The binder covers a mostly nonpolar patch of the target: strands lined with greasy side chains, edged by loops that carry charge and exposed backbone. The target is an enoyl-CoA hydratase-related protein from Bradyrhizobium, and the sequence shown may be one domain of it. Nobody has measured binding here; the structures and the effects described all come out of a prediction model.

Target: MNFETVAVERRGNISWIFHNRPQVRNAESWQLLDEMDSALTDAVRDDAIRAIVFAGKGDHFSAGHDLKEAQATRAAFTVEQRYAYEERRYFDYALRIWDCPKPTIASVQGACVAGGFMVANMCDMVVASNDAFFADPVFRVSPRRRSKSWSTPGSWGCAWRVSSC

Starting binder, 76 residues: MREEVEEILEELKERLKRLEKEFEKADDDDKDDFRREIERIIDLIEALEQIVEDPEDEDPVVLEFRPRRFGGRRRR

Predicted structure:
Amino acid sequence: MNFETVAVERRGNISWIFHNRPQVRNAESWQLLDEMDSALTDAVRDDAIRAIVFAGKGDHFSAGHDLKEAQATRAAFTVEQRYAYEERRYFDYALRIWDCPKPTIASVQGACVAGGFMVANMCDMVVASNDAFFADPVFRVSPRRRSKSWSTPGSWGCAWRVSSC
Amino acid sequence: MREEVEEILEELKERLKRLEKEFEKADDDDKDDFRREIERIIDLIEALEQIVEDPEDEDPVVLEFRPRRFGGRRRR
């Protein structure tokens, strides 16, 4: 019933799904991904919920992979177990956010790294605090193109689909 | 930076007004698409207002907005 690494708060018709491992800067773990996926499933299936906000408890959205926990976990897995875990969790989780039928917003403070960056990047909208910083496994610095687009209100609101209507 | 989110909220509210006028003028075949987009904009506005009203929030800014296809699906 209750999650251990995720917190869910219903605020009106909005489901707030929080990464809730603040003691380790919301680093990803198998359990966190599992619970985030379950919370998303619940929100999508709940007809009272009209939109979803992803957030993080404490000082960070998600600092990405916990290297110490990842080493211990990988040492315990066979190659097949790691491969199956990565295929299932990575693709299912990313696709579910991207294809989510309800609007999604990431509310980002502090670190938004690796898996956290992936979650934010899959949402319809990313809202970040002054202290937010972003990195992914391939590109360590956020594309300046995105920063430029979002700092110009007319360009991001009109440059996509709405201006063609 | 809080001003940027409030500016985006105002822009979304203006777009909502335009969509509502277009909905009133739309052919029956198009009305469902306008209704869905109107509902999406309303839901986004409500979620953004909750984010802005969070007392622990410290100068939010919108970094990215990816409008979906009219009708709710994203491109790949």

Three parts of the starting binder meet the target. Helix 2 lies over the target strands, with L44, L48 and I51 facing I105, M125, V127 and their neighbors, while E39 and D43 form salt bridges with the target's R50. Strand 1, residues V61 to F65, pairs backbone to backbone with the target's V126 and A128. After it comes an arginine-rich loop that reaches W98 and D124. Helix 1 mostly faces away. Each candidate below changes one or two binder residues in the working design, which at first is this starting binder.

The first candidate carries Q50→M + R69→K. Q50, on helix 2, packs on the target's R11, I14 and W16, and its side chain hydrogen-bonds to W16 and to the backbone of R11. R69, in the loop, has no steady target contact. The candidate ranks far worse, so the working design stays. M50 still packs on R11 and I14, but both hydrogen bonds are gone, and E39 loses its salt bridge with R50. Methionine's side chain cannot replace glutamine's polar amide, a likely part of the drop, though K69 is not tested separately.

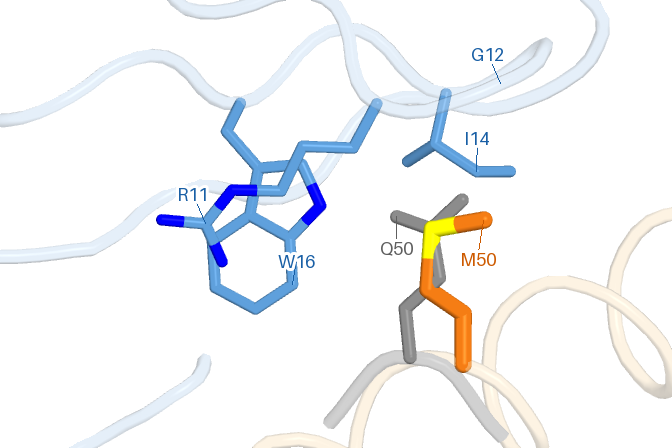
Q50→M, with the old side chain in gray, the new one in orange and target residues R11, G12, I14 and W16 in blue. Throughout, dashed lines are the polar contacts of just the one model drawn; the discussion ignores those that don't recur across predictions.

The next candidate is Q50→P + R68→F. R68 sits in the loop, where its side chain hydrogen-bonds to the backbone of C100 and K102 and forms a salt bridge with D124. This pair scores far below the working design, which is kept. The model settles on no reliable placement, so there are no new contacts to read. Proline usually disturbs a helix, which makes P50 a plausible culprit, but the two replacements cannot be separated.

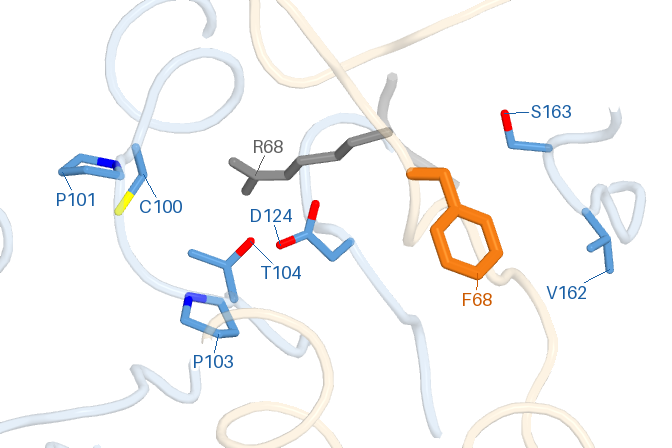
R68→F beside target residues C100, P101, P103, T104, D124, V162 and S163.

Now a single replacement on strand 1: E64→M. E64 pairs with V126 through its backbone and rests its side chain on the same residue. The candidate is a better predicted binder and becomes the working design. M64 keeps the backbone pairing and now packs on D124, M125, V126 and W160. The pose shifts, and F65 gives up W150 and W156. A long, uncharged side chain probably suits M125 and W160 better than a carboxylate does.

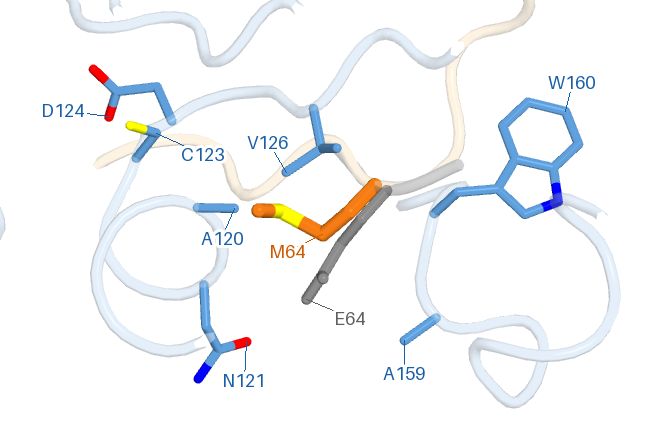
E64→M beside target residues A120, N121, C123, D124, V126, A159 and W160.

M64→W + R66→D follows. M64 has the contacts just described. R66, at the start of the loop, packs on W98, hydrogen-bonds through its side chain to the backbone of N121 and C123, and pairs backbone to backbone with D124. The modelled interface deteriorates sharply, and the replacements are dropped. W64 holds on to V126 alone, and D66 keeps only its backbone bond to D124. Aspartate puts a negative charge near the negative D124, which may well hurt; how much W64 adds is unknown.

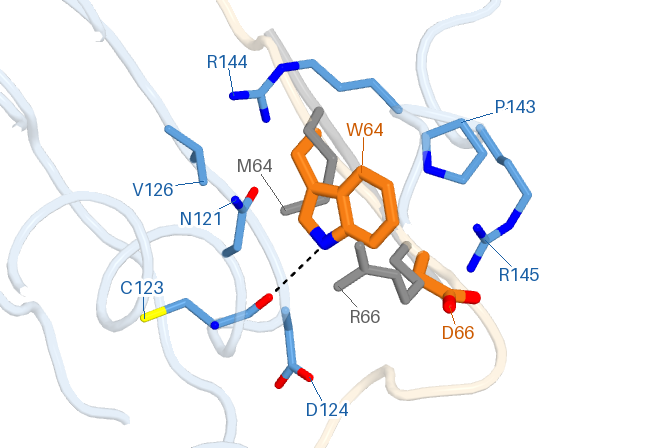
M64→W and R66→D beside target residues N121, C123, D124, V126, P143, R144 and R145.

Another candidate joins L12→V + E58→Q. L12, on helix 1, has no steady target contact, and E58, in the loop before strand 1, only grazes N130. The pair is a poorer predicted binder, and the working design stands. Yet contacts are gained: Q58 pairs backbone to backbone with N130, D59 hydrogen-bonds to N130, and A47 reaches I105. The contacts do not explain the lower rank, and neither replacement can be singled out.

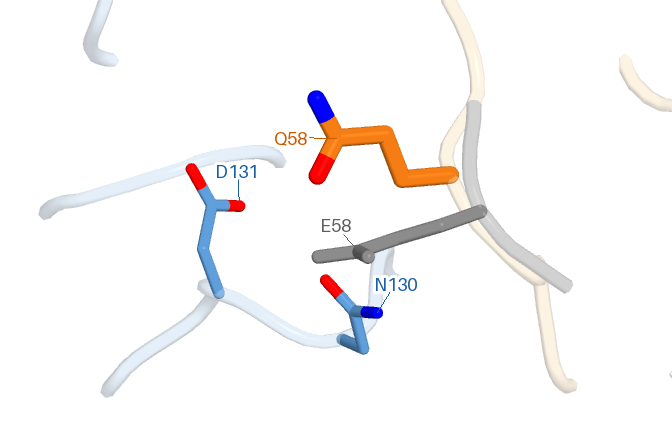
E58→Q beside target residues N130 and D131.

D43→N is tried alone. D43, on helix 2, packs on R50 and forms a salt bridge with it. The replacement is predicted to be neutral, and it is not carried forward. N43 still packs on R50, and its side chain now hydrogen-bonds to that residue's backbone. The new hydrogen bond may make up for the lost charge pair.

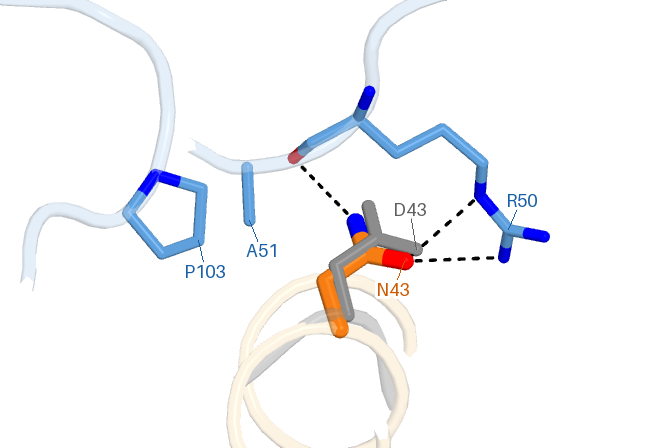
D43→N beside target residues R50, A51 and P103.

R18→W + R66→V comes next. R18, on helix 1, has no steady target contact; R66 still holds W98, N121, C123 and D124. Together the replacements are predicted to be strongly deleterious, and the working design is unchanged. W18 finds nothing on the target, V66 keeps only the backbone bond to D124, and M64 loses its packing on D124. Valine is too short and nonpolar to do the arginine side chain's work, a likely reason, though W18 could also contribute.

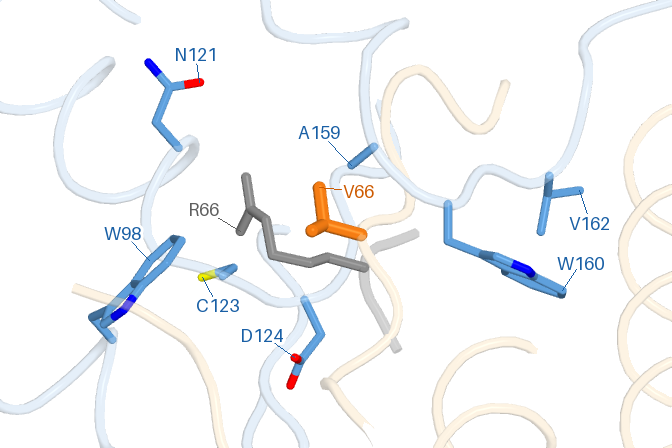
R66→V beside target residues W98, N121, C123, D124, A159, W160 and V162.

E58→R reverses the charge at a position that only grazes N130. The candidate scores level with the working design, which is retained. R58 packs on S129 and pairs backbone to backbone with N130. Elsewhere R74 picks up W98 and D124, and R76 forms a salt bridge with D99. Why these additions bring no predicted gain is not clear from the contacts.

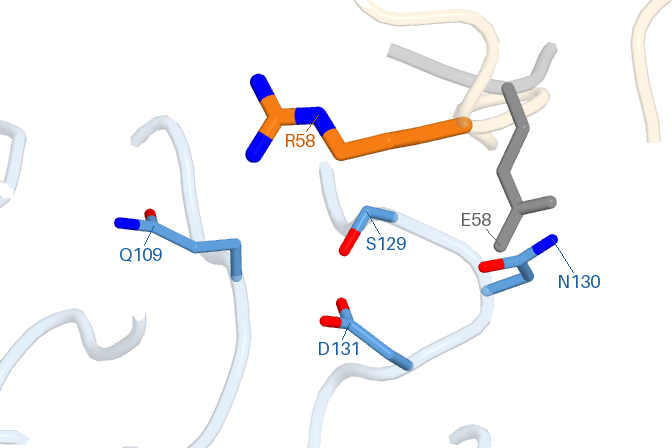
E58→R beside target residues Q109, S129, N130 and D131.

Consider F65→L + R66→N. F65, at the end of strand 1, packs on M125, and R66 makes the contacts already listed. This candidate ranks far worse and is set aside. L65 still packs on M125. N66 keeps its bonds to C123 and D124 but loses W98 and N121, while M64 comes away from D124 and M125. Asparagine is shorter than arginine and uncharged, which probably matters, but L65 changes at the same time.

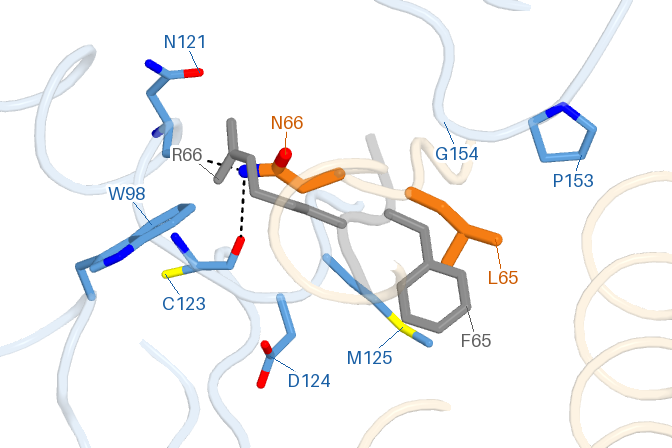
R66→N and F65→L, the old binder laid onto the new pose, beside target residues W98, N121, C123, D124, M125, P153 and G154.

R18→L + I51→W moves to the middle of helix 2. There I51 packs on W16, V53, I105, S107 and V127; R18 again touches nothing steadily. The candidate scores far below the working design, which remains in place. The model gives no trustworthy position for either new side chain. Tryptophan is much larger than isoleucine and may not fit among those residues, though L18 cannot be ruled out as a contributor.

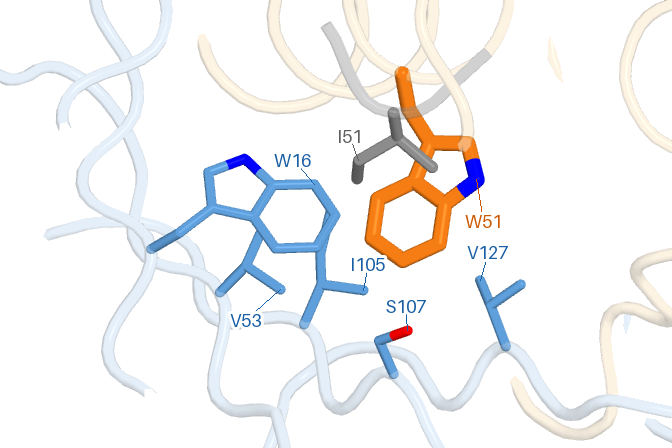
I51→W beside target residues W16, V53, I105, S107 and V127.

With R40→N + I51→V, the same helix position gets a smaller side chain. R40 packs on P103, and I51 has the five neighbors just named. The modelled interface improves, and both replacements enter the working design. N40 still packs on P103. V51 keeps W16, V53, S107 and V127 but leaves I105, which A47 now reaches, and R74 gains W98 and D124. Valine stays nonpolar while taking less room, which may help, but the gain belongs to the pair.

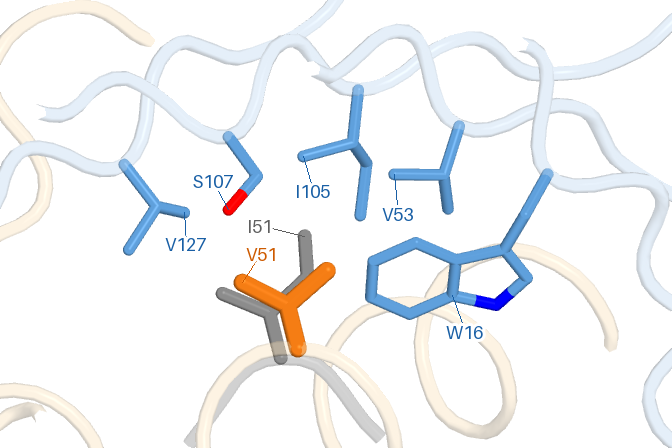
I51→V beside target residues W16, V53, I105, S107 and V127.

F65→L now stands alone, at the residue that packs on M125. It ranks worse, and F65 stays. L65 still touches M125, and V51 regains I105, but M64 loses D124 and W160, and D57 loses S129. Leucine lacks the aromatic ring and offers less surface, the probable reason for the decline.

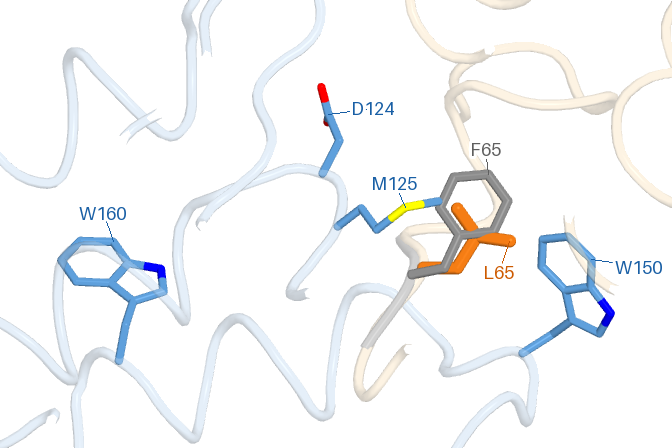
F65→L beside target residues D124, M125, W150 and W160.

The same replacement returns in P55→W + F65→L. P55, in the loop after helix 2, has no steady target contact. The pair is a poorer predicted binder and is not kept. W55 is busy, packing on V108, Q109 and S129 and hydrogen-bonding to S107, and D54 gains a salt bridge with R11. M64, however, loses D124 and M125. Since L65 alone already lowers the rank, W55 evidently does not make up for it in the model.

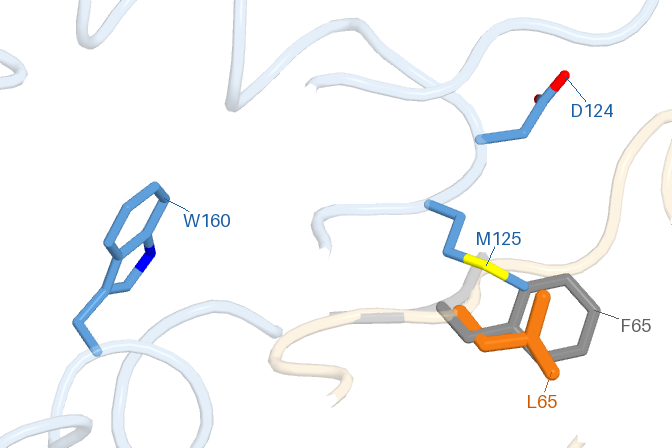
F65→L, from the candidate with P55→W, beside target residues D124, M125 and W160.

P60→I + F65→L is similar in layout. P60, just before strand 1, only brushes V127 and A128. The candidate scores below the working design, which is left as it was. I60 now packs on V127, but L65 merely grazes D124 and M125, M64 loses D124, and V51 loses S107. The smaller, nonaromatic L65 remains the likeliest reason, with I60's own effect unknown.

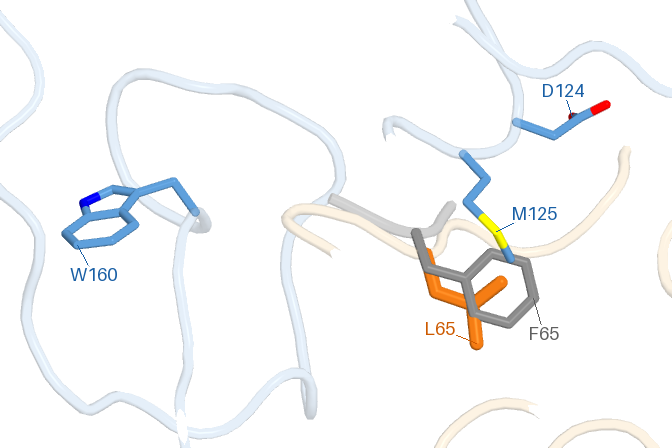
F65→L, from the candidate with P60→I, beside target residues D124, M125 and W160.

Next, L63→M + F65→I alters two strand neighbors. L63 pairs backbone to backbone with V126 and packs on A128, F134 and W160; F65 packs on M125. The pair is predicted to be deleterious, and the working design holds. M63 keeps the V126 pairing and adds one with R161, packing on V126, P143 and W160 but losing A128 and F134. I65 still reaches M125. Losing the aromatic ring at 65 may again be the cost, though M63 may share it.

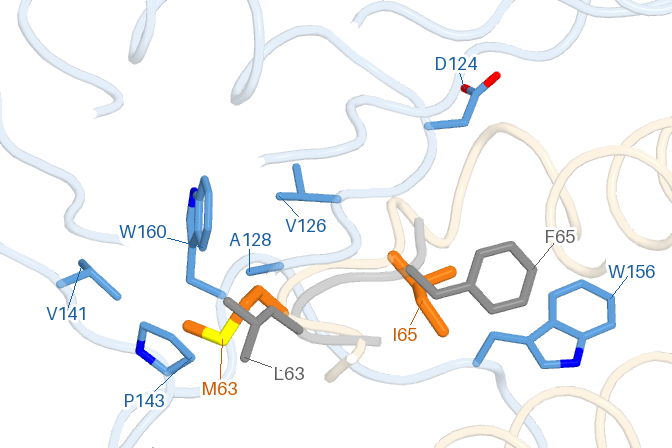
L63→M and F65→I beside target residues D124, V126, A128, V141, P143, W156 and W160.

V61→T + R68→E returns to the loop. V61 pairs with the backbone of A128, and R68 binds the backbone of C100 and K102 and the charge of D124. The candidate ranks about level, so nothing is carried forward. T61 keeps its pairing. E68 makes no steady contact, but R69 now hydrogen-bonds to the backbone of C100 and forms a salt bridge with D124, while R74 lets go of W98 and D124. R69 may be supplying the positive charge that R68 gave up.

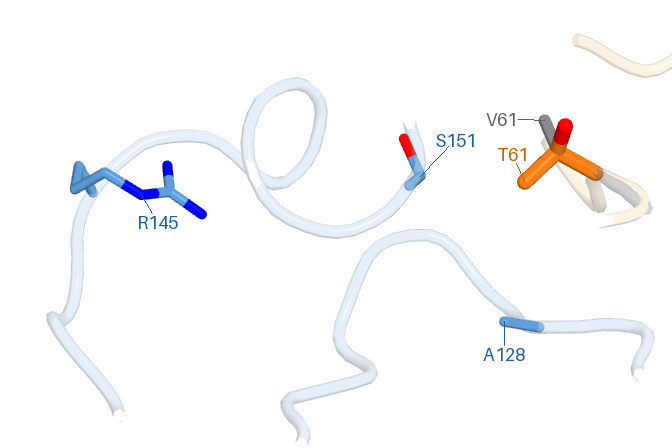
V61→T beside target residues A128, R145 and S151.

D43→W + R68→K changes helix and loop together. In the working design D43 packs on R50 and P103 and forms a salt bridge with R50; R68 is as before. The effect is predicted to be neutral, and the working design is kept. W43 packs on N13 and R50. K68 has no steady contact, while R69 takes over the backbone of C100 and K102 and the salt bridge with D124. That takeover may be why the rank holds.

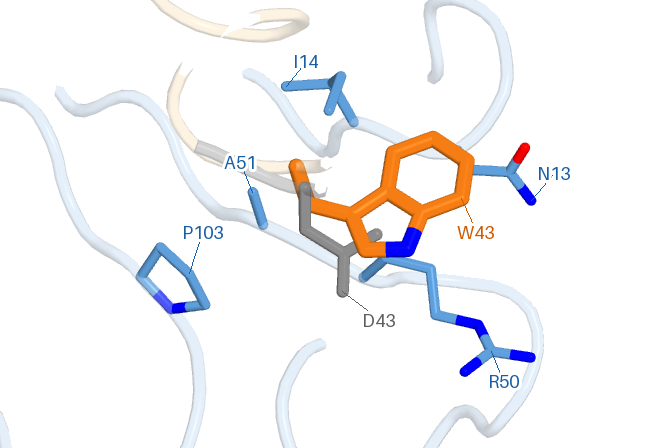
D43→W beside target residues N13, I14, R50, A51 and P103.

D59→Q + V62→A touches the start of strand 1. D59 grazes A128 and N130, and V62 packs on M125. The candidate ranks far worse and is rejected. Q59 still only grazes the target. A62 gains a backbone pairing with A128 but loses M125, as does L44, and the pose shifts. Alanine offers little nonpolar surface to M125, a likely contributor, though Q59 is not excluded.

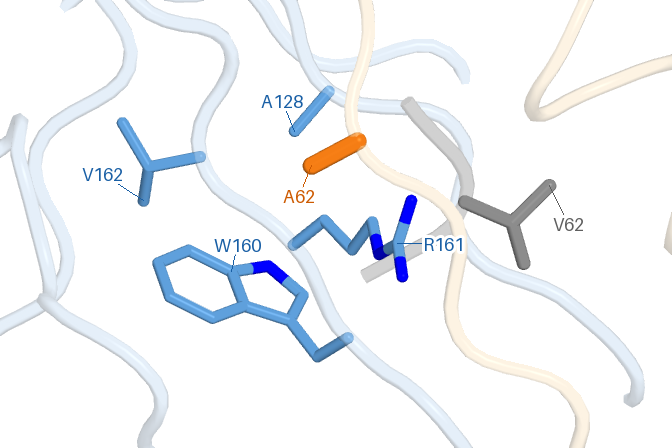
V62→A, the old binder laid onto the new pose, beside target residues A128, W160, R161 and V162.

The overall best is therefore the working design with R40→N, I51→V and E64→M, predicted to be far better than the start.

Final design: MREEVEEILEELKERLKRLEKEFEKADDDDKDDFRREIENIIDLIEALEQVVEDPEDEDPVVLMFRPRRFGGRRRR

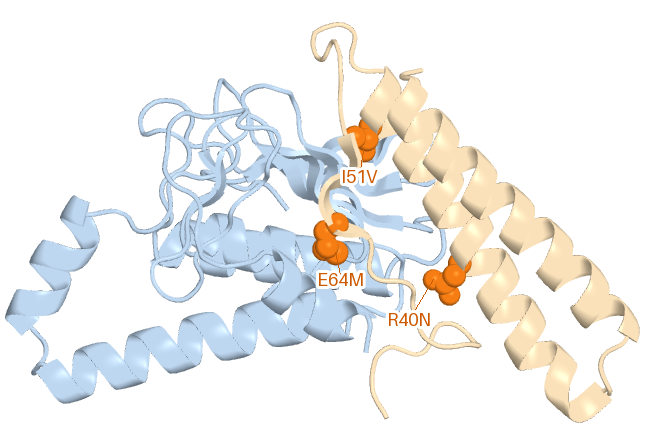
The whole final complex, with the target in pale blue, the binder in pale orange and the side chains that differ from the start as orange spheres.

What does this target want from a binder? The predictions favor a nonpolar core with polar contacts around it. On helix 2, position 51 faces W16, V53, S107 and V127 and calls for a medium-sized nonpolar side chain: valine came in with a gain and tryptophan with a large loss, each beside another replacement. Position 50 appears to need glutamine's hydrogen bonds to R11 and W16, since methionine and proline both arrived with large losses, again in pairs.

On strand 1, methionine at 64 is the clearest gain, because it was tested alone. Phenylalanine at 65 is favored too: leucine alone ranked worse, and no candidate that replaced it did better. Valine at 62 is worth keeping for M125, although alanine was tried only alongside Q59.

In the loop, R66 reaches W98 and the backbone of N121 and C123. Aspartate, valine and asparagine there all came with large predicted losses, always in company. Position 68 is more forgiving when R69 can reach D124, and position 43 tolerates losing its charge. The things to avoid are a shortened or negative side chain at 66, a bulky one at 51, and the assumption that more contacts mean a better predicted binder.